# Tuning a minibinder against a Kineococcus sigma24 family protein

The target is a sigma24 family protein from Kineococcus, one of the specialized sigma factors that direct bacterial RNA polymerase to promoters. The site is a mostly helical surface where hydrophobic side chains lie among charged ones.

Target sequence: MSQGFEEFVVRRGPALQRLARGLVPDPADAADVVEEVLARALLGWRRIGDGADPVVQVDRMLVRESAARRRRMVRGRRPPAAVTVPPGAGNGPDDRDALFAAVRALPPAQRAAVALRHLDGLSDERIAAVLGTTPAAVRADADRGLAALRARVPSPS

Starting minibinder, 67 residues: GFERLSMRELVRRYPGAYESFRALLLGFARYYLEKGLVDEEEYRAYAERFERFAERYRRAEEEIAAE

Modelled complex:
Amino acid sequence: MSQGFEEFVVRRGPALQRLARGLVPDPADAADVVEEVLARALLGWRRIGDGADPVVQVDRMLVRESAARRRRMVRGRRPPAAVTVPPGAGNGPDDRDALFAAVRALPPAQRAAVALRHLDGLSDERIAAVLGTTPAAVRADADRGLAALRARVPSPS
Amino acid sequence: GFERLSMRELVRRYPGAYESFRALLLGFARYYLEKGLVDEEEYRAYAERFERFAERYRRAEEEIAAE
Repeated sequence: MSQGFEEFVVRRGPALQRLARGLVPDPADAADVVEEVLARALLGWRRIGDGADPVVQVDRMLVRESAARRRRMVRGRRPPAAVTVPPGAGNGPDDRDALFAAVRALPPAQRAAVALRHLDGLSDERIAAVLGTTPAAVRADADRGLAALRARVPSPS
Repeated sequence: GFERLSMRELVRRYPGAYESFRALLLGFARYYLEKGLVDEEEYRAYAERFERFAERYRRAEEEIAAE
């Protein structure tokens, strides 16, 4: 069972990076947060890998670390990354940056639900397990968050 | 659950992905050694484990490329 960590990193790394870009308040720290979470997961892998849902457990660790960093940034008077969506943002990587910035700007419950559903790709049931809430609450928060994103980041289609 | 994939399935779905994370994982294990959270024996065991997995990953990539 401990033999599954490398496979987990290969399969989950890209989703964890996307999730961190939407949740971590300073986008320059997103890769560091994923590194820290994966290191903690490695040290605890015998328990996590043998558990019911390693994806949920590691995502919970990432959500908790992101929230802790946000609290430290506010308390330390460190300004949040100042990200505004430029008018007429172009195609390509800049469009994705604007999307991640819009997610970071959402209210906390909406941000978490949208990020887990649309950046990570979890079902509402697994998101509820990550966040300690119900699937109905997840759907409501994700729907409100998605609506707010559509108002802030115009669809290219 | 977390459905396991064979090495060939993993390489096909995630070509080249393990190498991008290997140095990062070894760097964090070294950092934890410096902080006293793992000892030198544990660090060496992680390094050997990651190197063996990387070798298996590369071999599987070569086999698929030869198809």

One target helix presents Phe5, Glu6, Glu7, Val9, Val10 and Arg11, and another presents Glu35, Glu36, Leu38, Ala39, Leu42 and Leu43. The binder meets them with three helices and nearby loops. Mutations are always in the binder, and target residues are marked as such. None of these binders has been made or tested: structures and binding effects alike are predictions.

## Step 1: Phe28 and Phe50

The binder with tyrosine in place of both Phe28 and Phe50 is predicted to fall far short of the running best, here the starting design. Phe28 lies against target Glu35, Glu36 and Ala39, and Phe50 against target Phe5, Glu6 and Leu42. The added hydroxyls may be costly to bury, but the variant has no reliable pose to check.

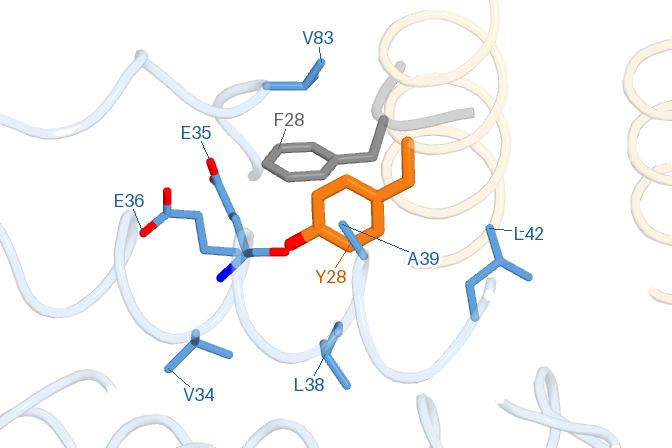
Tyrosine (orange) in place of Phe28 (gray), with target residues including Glu35, Glu36 and Ala39 in blue. The close-ups each come from a single predicted structure, whose polar contacts are dashed; some don't hold up in repeat predictions, and the text doesn't count them.

## Step 2: Tyr14 and Phe53

With phenylalanine in place of Tyr14 and alanine in place of Phe53, one would expect far weaker binding than the running best. Tyr14 rests on target Val10 and Arg11, and Phe53 on target Glu6. The new contacts are uncertain, so the missing hydroxyl, the missing ring or both could be responsible.

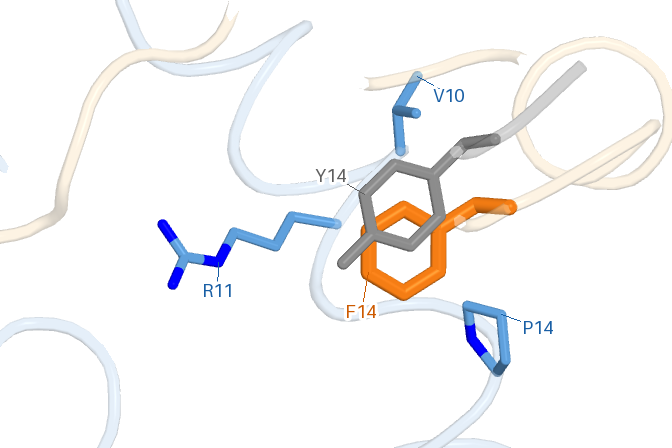
Phenylalanine in place of Tyr14, with target Val10, Arg11 and Pro14.

## Step 3: Arg4 and Arg49

Tyrosine in place of Arg4 and leucine in place of Arg49 leave a much weaker predicted binder. Arg4 only grazes the target, while Arg49 forms a salt bridge with target Glu6 and a hydrogen bond to the backbone of target Ser2. Leucine's side chain can make neither, though without a dependable pose the blame stays shared.

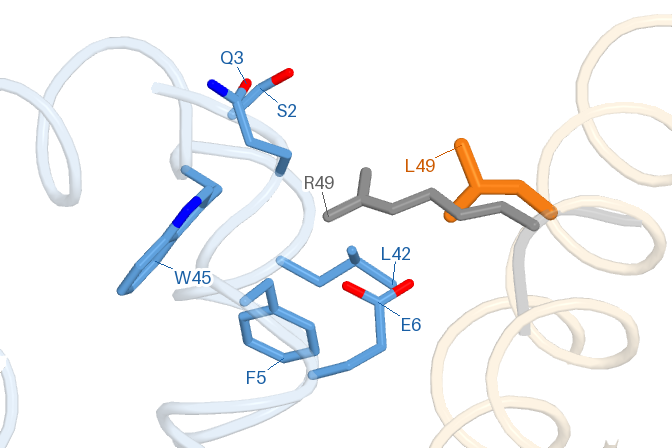
Leucine in place of Arg49, laid onto the earlier pose, with target Ser2 and Glu6.

## Step 4: Phe2 and Tyr14

With methionine in place of Phe2 and tryptophan in place of Tyr14, the binder is predicted to grip the target worse. Phe2 reaches from a loop to target Phe8, Arg11, Pro54 and Val55. Methionine gives up that ring, and tryptophan may be too bulky beside target Val10, but where either settles is unclear.

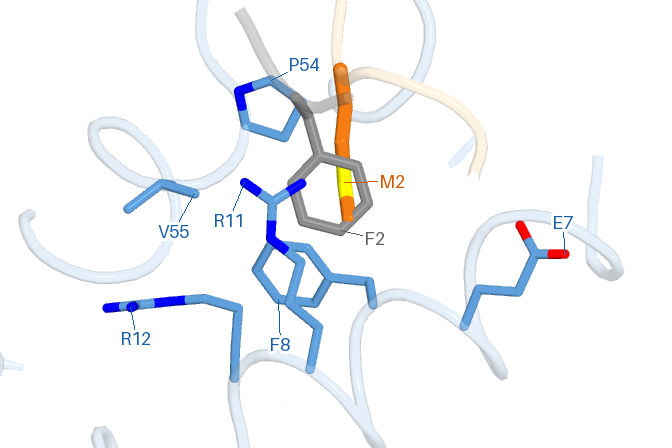
Methionine in place of Phe2, with target Phe8, Arg11, Pro54 and Val55.

## Step 5: Tyr14 and Phe53

Glutamate in place of Tyr14 and lysine in place of Phe53 flag a large predicted loss of affinity. No trustworthy pose emerges. Both mutations trade a ring for a charge, which probably suits packing against target Val10 and the carbon stems of target Arg11 and Glu6 poorly.

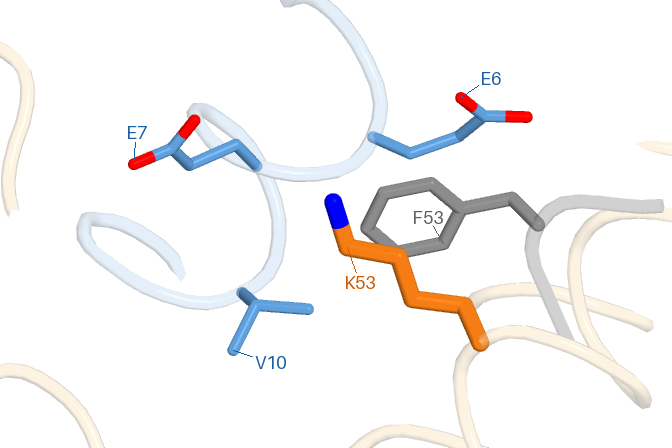
Lysine in place of Phe53, with target Glu6, Glu7 and Val10.

## Step 6: Leu5 and Tyr14

The binder with tryptophan in place of both Leu5 and Tyr14 is predicted to underperform the running best. Leu5 leans on target Arg11, and its backbone hydrogen-bonds to target Glu7. Since Tyr14 touches the same arginine, two indoles might crowd it, though the variant cannot be placed with confidence.

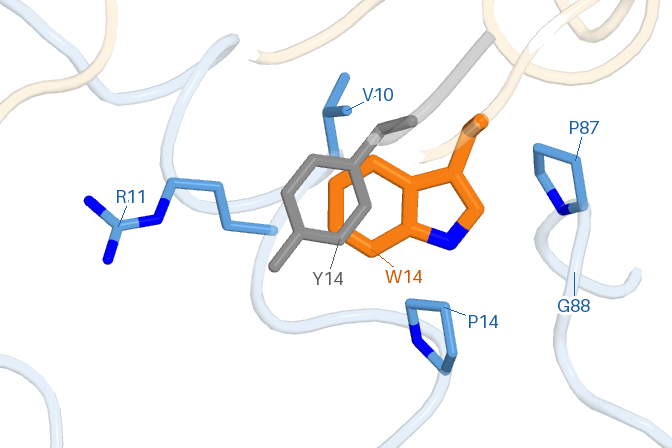
Tryptophan in place of Tyr14, with target Val10, Arg11 and Pro14.

## Step 7: Leu25 and Val38

With alanine in place of both Leu25 and Val38, one would expect weaker binding. Leu25, in the second helix, sits on target Phe5 and Val9, whereas Val38 just brushes target Leu43. The new arrangement is uncertain, but shorter side chains plausibly leave these hydrophobic surfaces less well covered.

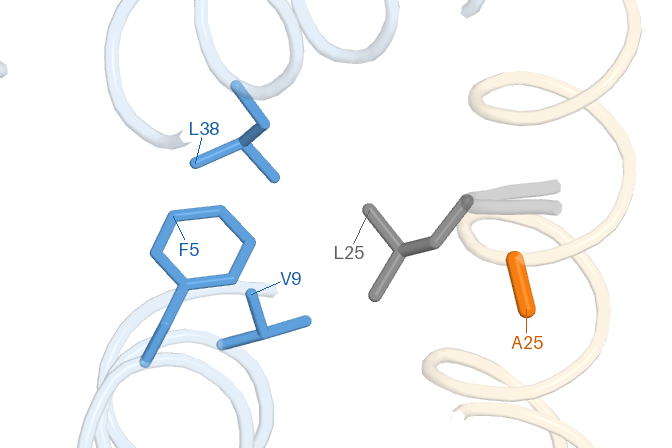
Alanine in place of Leu25, with target Phe5, Val9 and Leu38.

## Step 8: Tyr14 and Phe50

Phenylalanine in place of Tyr14 and leucine in place of Phe50 leave a weaker predicted binder, with no reliable pose. Leucine may fill the space by target Phe5 and Leu42 less fully than a ring. Step 2 shares the mutation at position 14 and fares worse, suggesting that leucine at 50 costs less than alanine at 53.

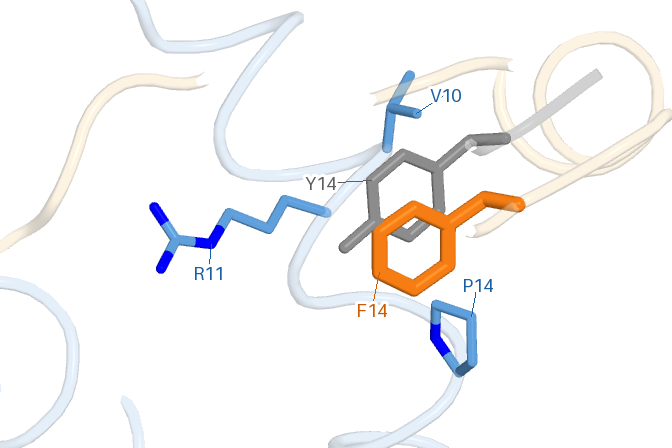
Phenylalanine in place of Tyr14, shown with target Val10, Arg11 and Pro14.

## Step 9: Tyr32 and Leu37

With alanine in place of Tyr32 and methionine in place of Leu37, the binder is predicted to grip far better, and it becomes the running best. Tyr32 covers target Ala39 and Leu43, while Leu37 has no steady contact. After the change, Ala32 only skims target Ala39, and Met37 reaches from its loop across target Ala39, Arg40 and Leu43.

Removing the ring may make room for the flexible methionine, although neither mutation is tried alone. Elsewhere, binder Leu24, Leu25 and Phe28 pick up target Gly13, Glu6 and Leu42 respectively, while binder Phe21 leaves target Val9, Gly13 and Pro14.

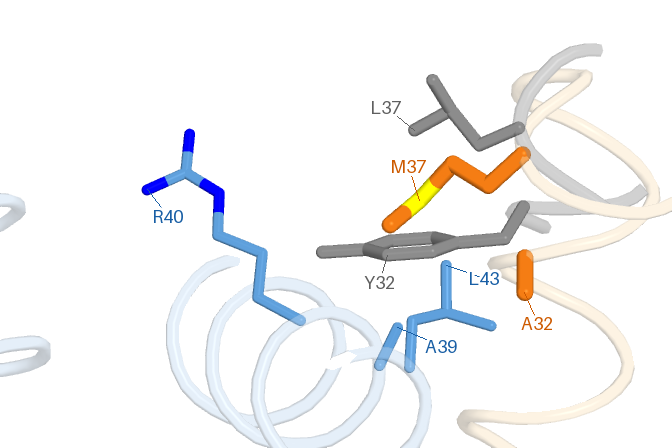
Alanine in place of Tyr32 and methionine in place of Leu37, with the old binder laid onto the new pose beside target Ala39, Arg40 and Leu43.

## Step 10: Phe21 and Met37

Leucine in place of both Phe21 and Met37 flags a large predicted drop in affinity from the new running best. Leu21 still meets target Val10, but Leu37 keeps only target Leu43, losing Ala39 and Arg40. This supports the idea that methionine's longer, unbranched chain suits the patch, though position 21 may contribute too.

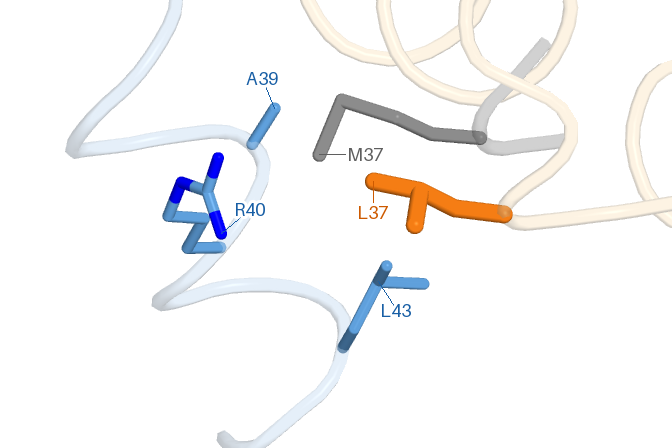
Leucine in place of Met37, with target Ala39, Arg40 and Leu43.

## Step 11: Glu3 and Arg4

The binder with tyrosine in place of both Glu3 and Arg4 is predicted to trail the running best by a wide margin. Position 3 keeps its backbone hydrogen bond to target Arg11, and Tyr4 settles against target Gly4 and Glu7, where arginine made only glancing contact. The contacts do not explain the loss.

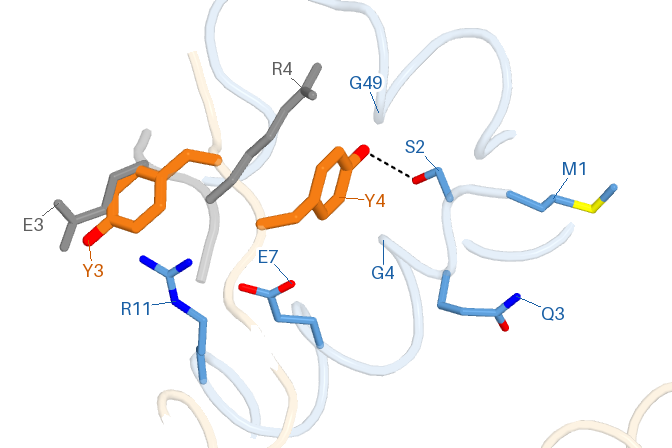
Tyrosine in place of Glu3 and Arg4, with target Gly4, Glu7 and Arg11.

## Step 12: Leu10 and Phe53

With tyrosine in place of Leu10 and histidine in place of Phe53, one would expect much weaker binding. Leu10, in the first helix, nestles among target Glu7, Val10 and Arg11, and Phe53 covers target Glu6 and Val10. More polar rings may be poor partners for that valine, although the variant's pose is unresolved.

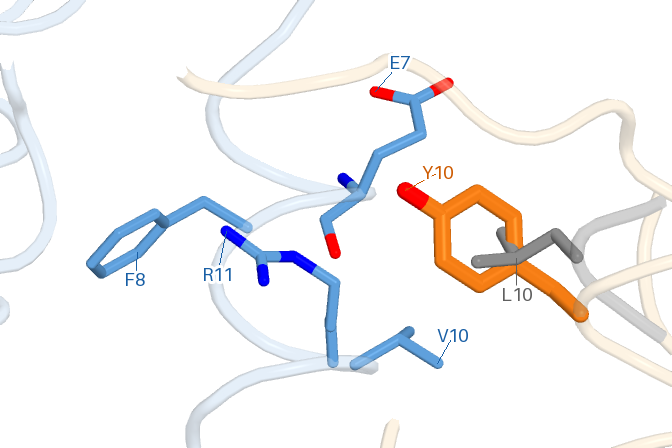
Tyrosine in place of Leu10, with target Glu7, Phe8, Val10 and Arg11.

## Step 13: Tyr14 and Phe50

Phenylalanine in place of Tyr14 and tyrosine in place of Phe50 leave a far weaker predicted binder. Phe14 still touches target Val10 and Arg11, but Tyr50 loses target Phe5 and Leu42, keeping only Glu6. The hydroxyl may turn the ring away from its hydrophobic partners, which would also fit step 1.

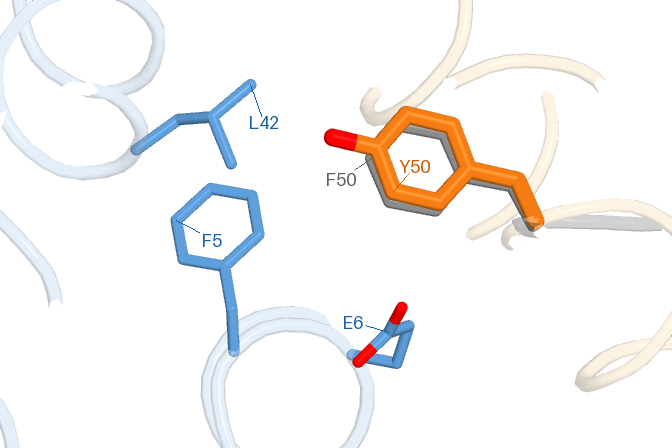
Tyrosine in place of Phe50, with target Phe5, Glu6 and Leu42.

## Step 14: Phe2 and Arg4

With glutamine in place of Phe2 and leucine in place of Arg4, the modelled grip is worse. Gln2 gives up the ring's contacts with target Gln3, Phe8, Arg11 and Val55, while Leu4 rests on target Gln3. Binder Leu5 and Leu10 also slip off target Arg11, so the new packing may not repay what is lost.

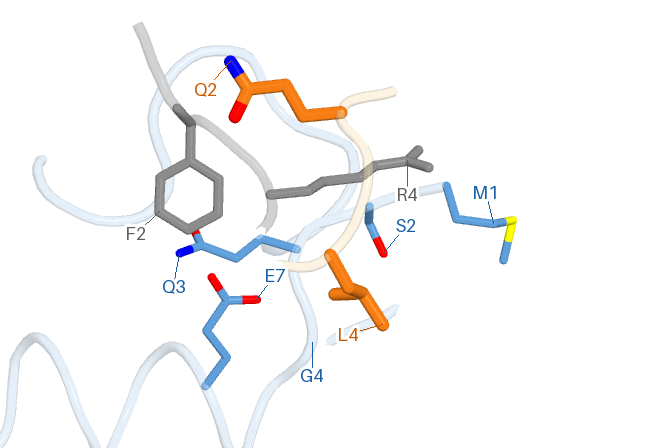
Glutamine in place of Phe2 and leucine in place of Arg4, with the old binder laid onto the new pose beside target Gln3 and Glu7.

## Step 15: Leu5 and Tyr46

Valine in place of Leu5 and histidine in place of Tyr46 flag a predicted loss of affinity. Val5 keeps the backbone hydrogen bond to target Glu7 but loses target Arg11, and His46 holds target Leu42 but not Leu43. New hydrogen bonds from binder Gly1 to target Ala52 and Arg126 apparently fail to compensate.

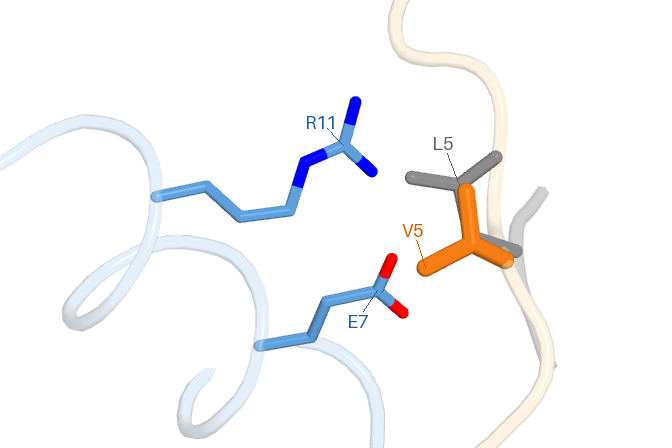
Valine in place of Leu5, with target Glu7 and Arg11.

## Step 16: Arg4 and Phe21

The binder with methionine in place of Arg4 and valine in place of Phe21 is predicted to underperform the running best. Met4 lies on target Gly4 and Glu7, and Val21 retains target Val10, while binder Leu24 loses target Gly13. Valine may cover less surface than the ring, but the contacts offer little explanation.

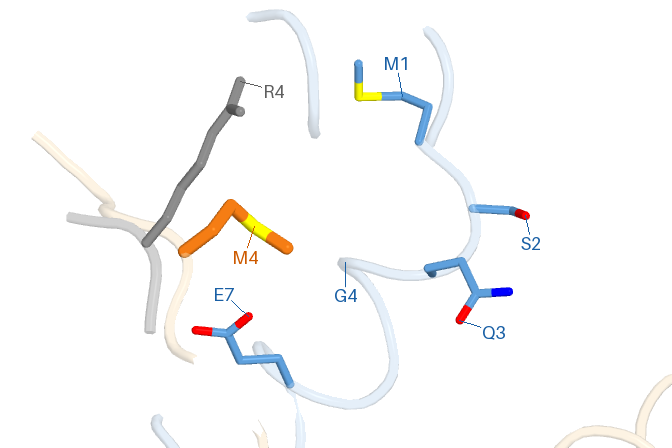
Methionine in place of Arg4, with target Gln3, Gly4 and Glu7.

## Step 17: Phe2 and Phe28

With alanine in place of Phe2 and valine in place of Phe28, one would expect tighter binding, and this variant becomes the running best. Ala2 has no lasting contact. Val28 keeps target Leu38 and Ala39 but drops target Phe5, Glu35 and Leu42. Binder Leu25 gains target Phe5 and binder Leu5 packs against target Glu7, while binder Glu3, Leu5 and Leu10 all let go of target Arg11.

A smaller residue at 28 may let the second helix seat better, though the two mutations cannot be separated. Either way, Phe2's broad contacts appear dispensable in this setting.

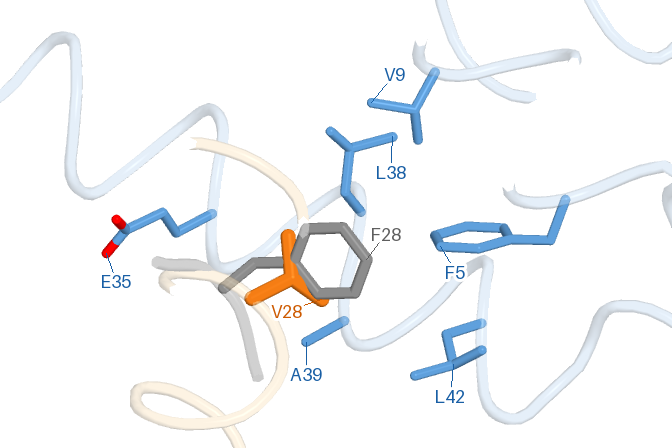
Valine in place of Phe28, with target Phe5, Leu38, Ala39 and Leu42.

## Step 18: Arg4 and Arg49

Methionine in place of Arg4 and leucine in place of Arg49 leave predicted binding about the same, so the running best stays. Met4 keeps target Gln3 and adds Gly4, while Leu49 loses the salt bridge and hardly reaches target Glu6. Either that bridge matters little here or methionine offsets its loss, which cautions against blaming step 3 on leucine alone.

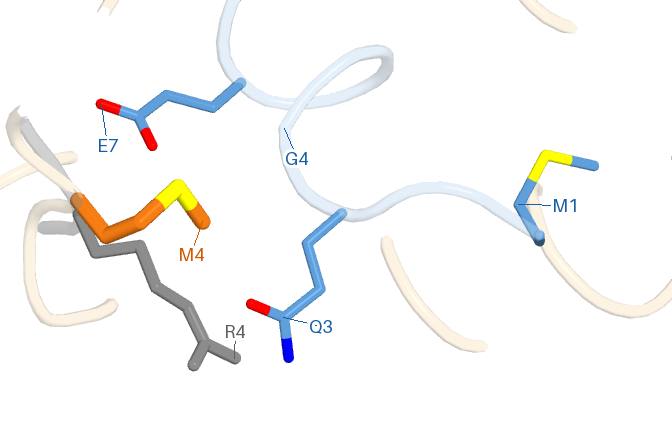
Methionine in place of Arg4, with target Met1, Gln3, Gly4 and Glu7.

## Step 19: Phe21 and Leu25

With tyrosine in place of Phe21 and proline in place of Leu25, the binder is predicted to grip worse. Tyr21 loses steady contact with target Val10, and Pro25 keeps target Val9 but not Phe5 or Glu6. Proline also lacks a backbone amide hydrogen and may distort the second helix.

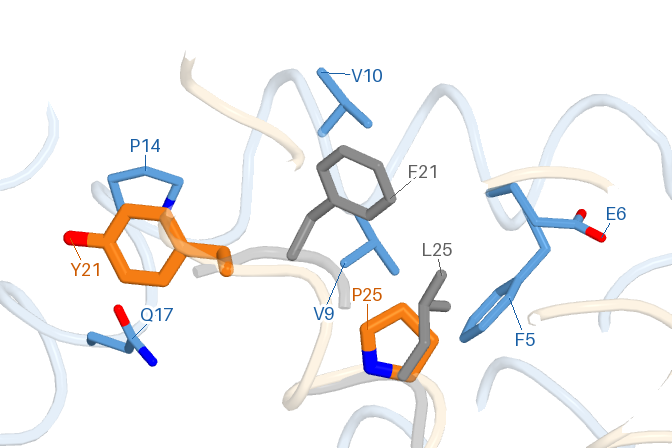
Tyrosine in place of Phe21 and proline in place of Leu25, with target Phe5, Glu6, Val9 and Val10.

## The overall best

The design from step 17 is the overall best, predicted to bind far better than the start and with a confidently modelled interface. It carries Ala32 and Met37 from step 9, plus Ala2 and Val28.

Final sequence: GAERLSMRELVRRYPGAYESFRALLLGVARYALEKGMVDEEEYRAYAERFERFAERYRRAEEEIAAE

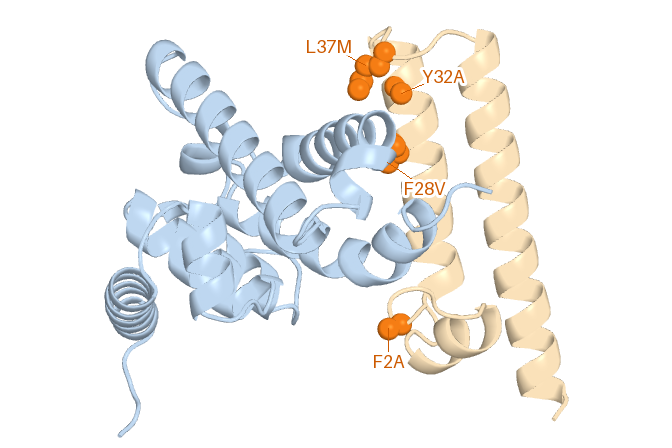
The final complex, with the target pale blue, the binder pale orange and side chains that differ from the start as orange spheres.

## What this target wants

The predictions favor hydrophobic cover along both target helices, though paired mutations make each position's role an inference. Around target Val10, they favor binder Leu10 and the rings of Tyr14, Phe21 and Phe53, with Leu5 alongside on target Glu7. In the final model, binder Tyr14 also hydrogen-bonds to target Arg11. Over target Phe5, Val9 and Leu42, the preferred cover is nonpolar, from binder Leu25 and Phe50, with Tyr46 extending it to target Leu43.

Near target Ala39, the predictions favor small residues at binder positions 28 and 32 together with a long, flexible Met37. Binder Tyr31 adds a hydrogen bond to target Glu36, and binder Arg49 a salt bridge to target Glu6, although that bridge appears replaceable.

The changes to avoid, by these predictions, are polar or charged groups at binder positions 10, 50 and 53, smaller side chains at 21, 25, 50 and 53, proline in the second helix, and any of the tried replacements for Tyr14. Extra contacts from the binder's N-terminal loop bring no dependable predicted gain.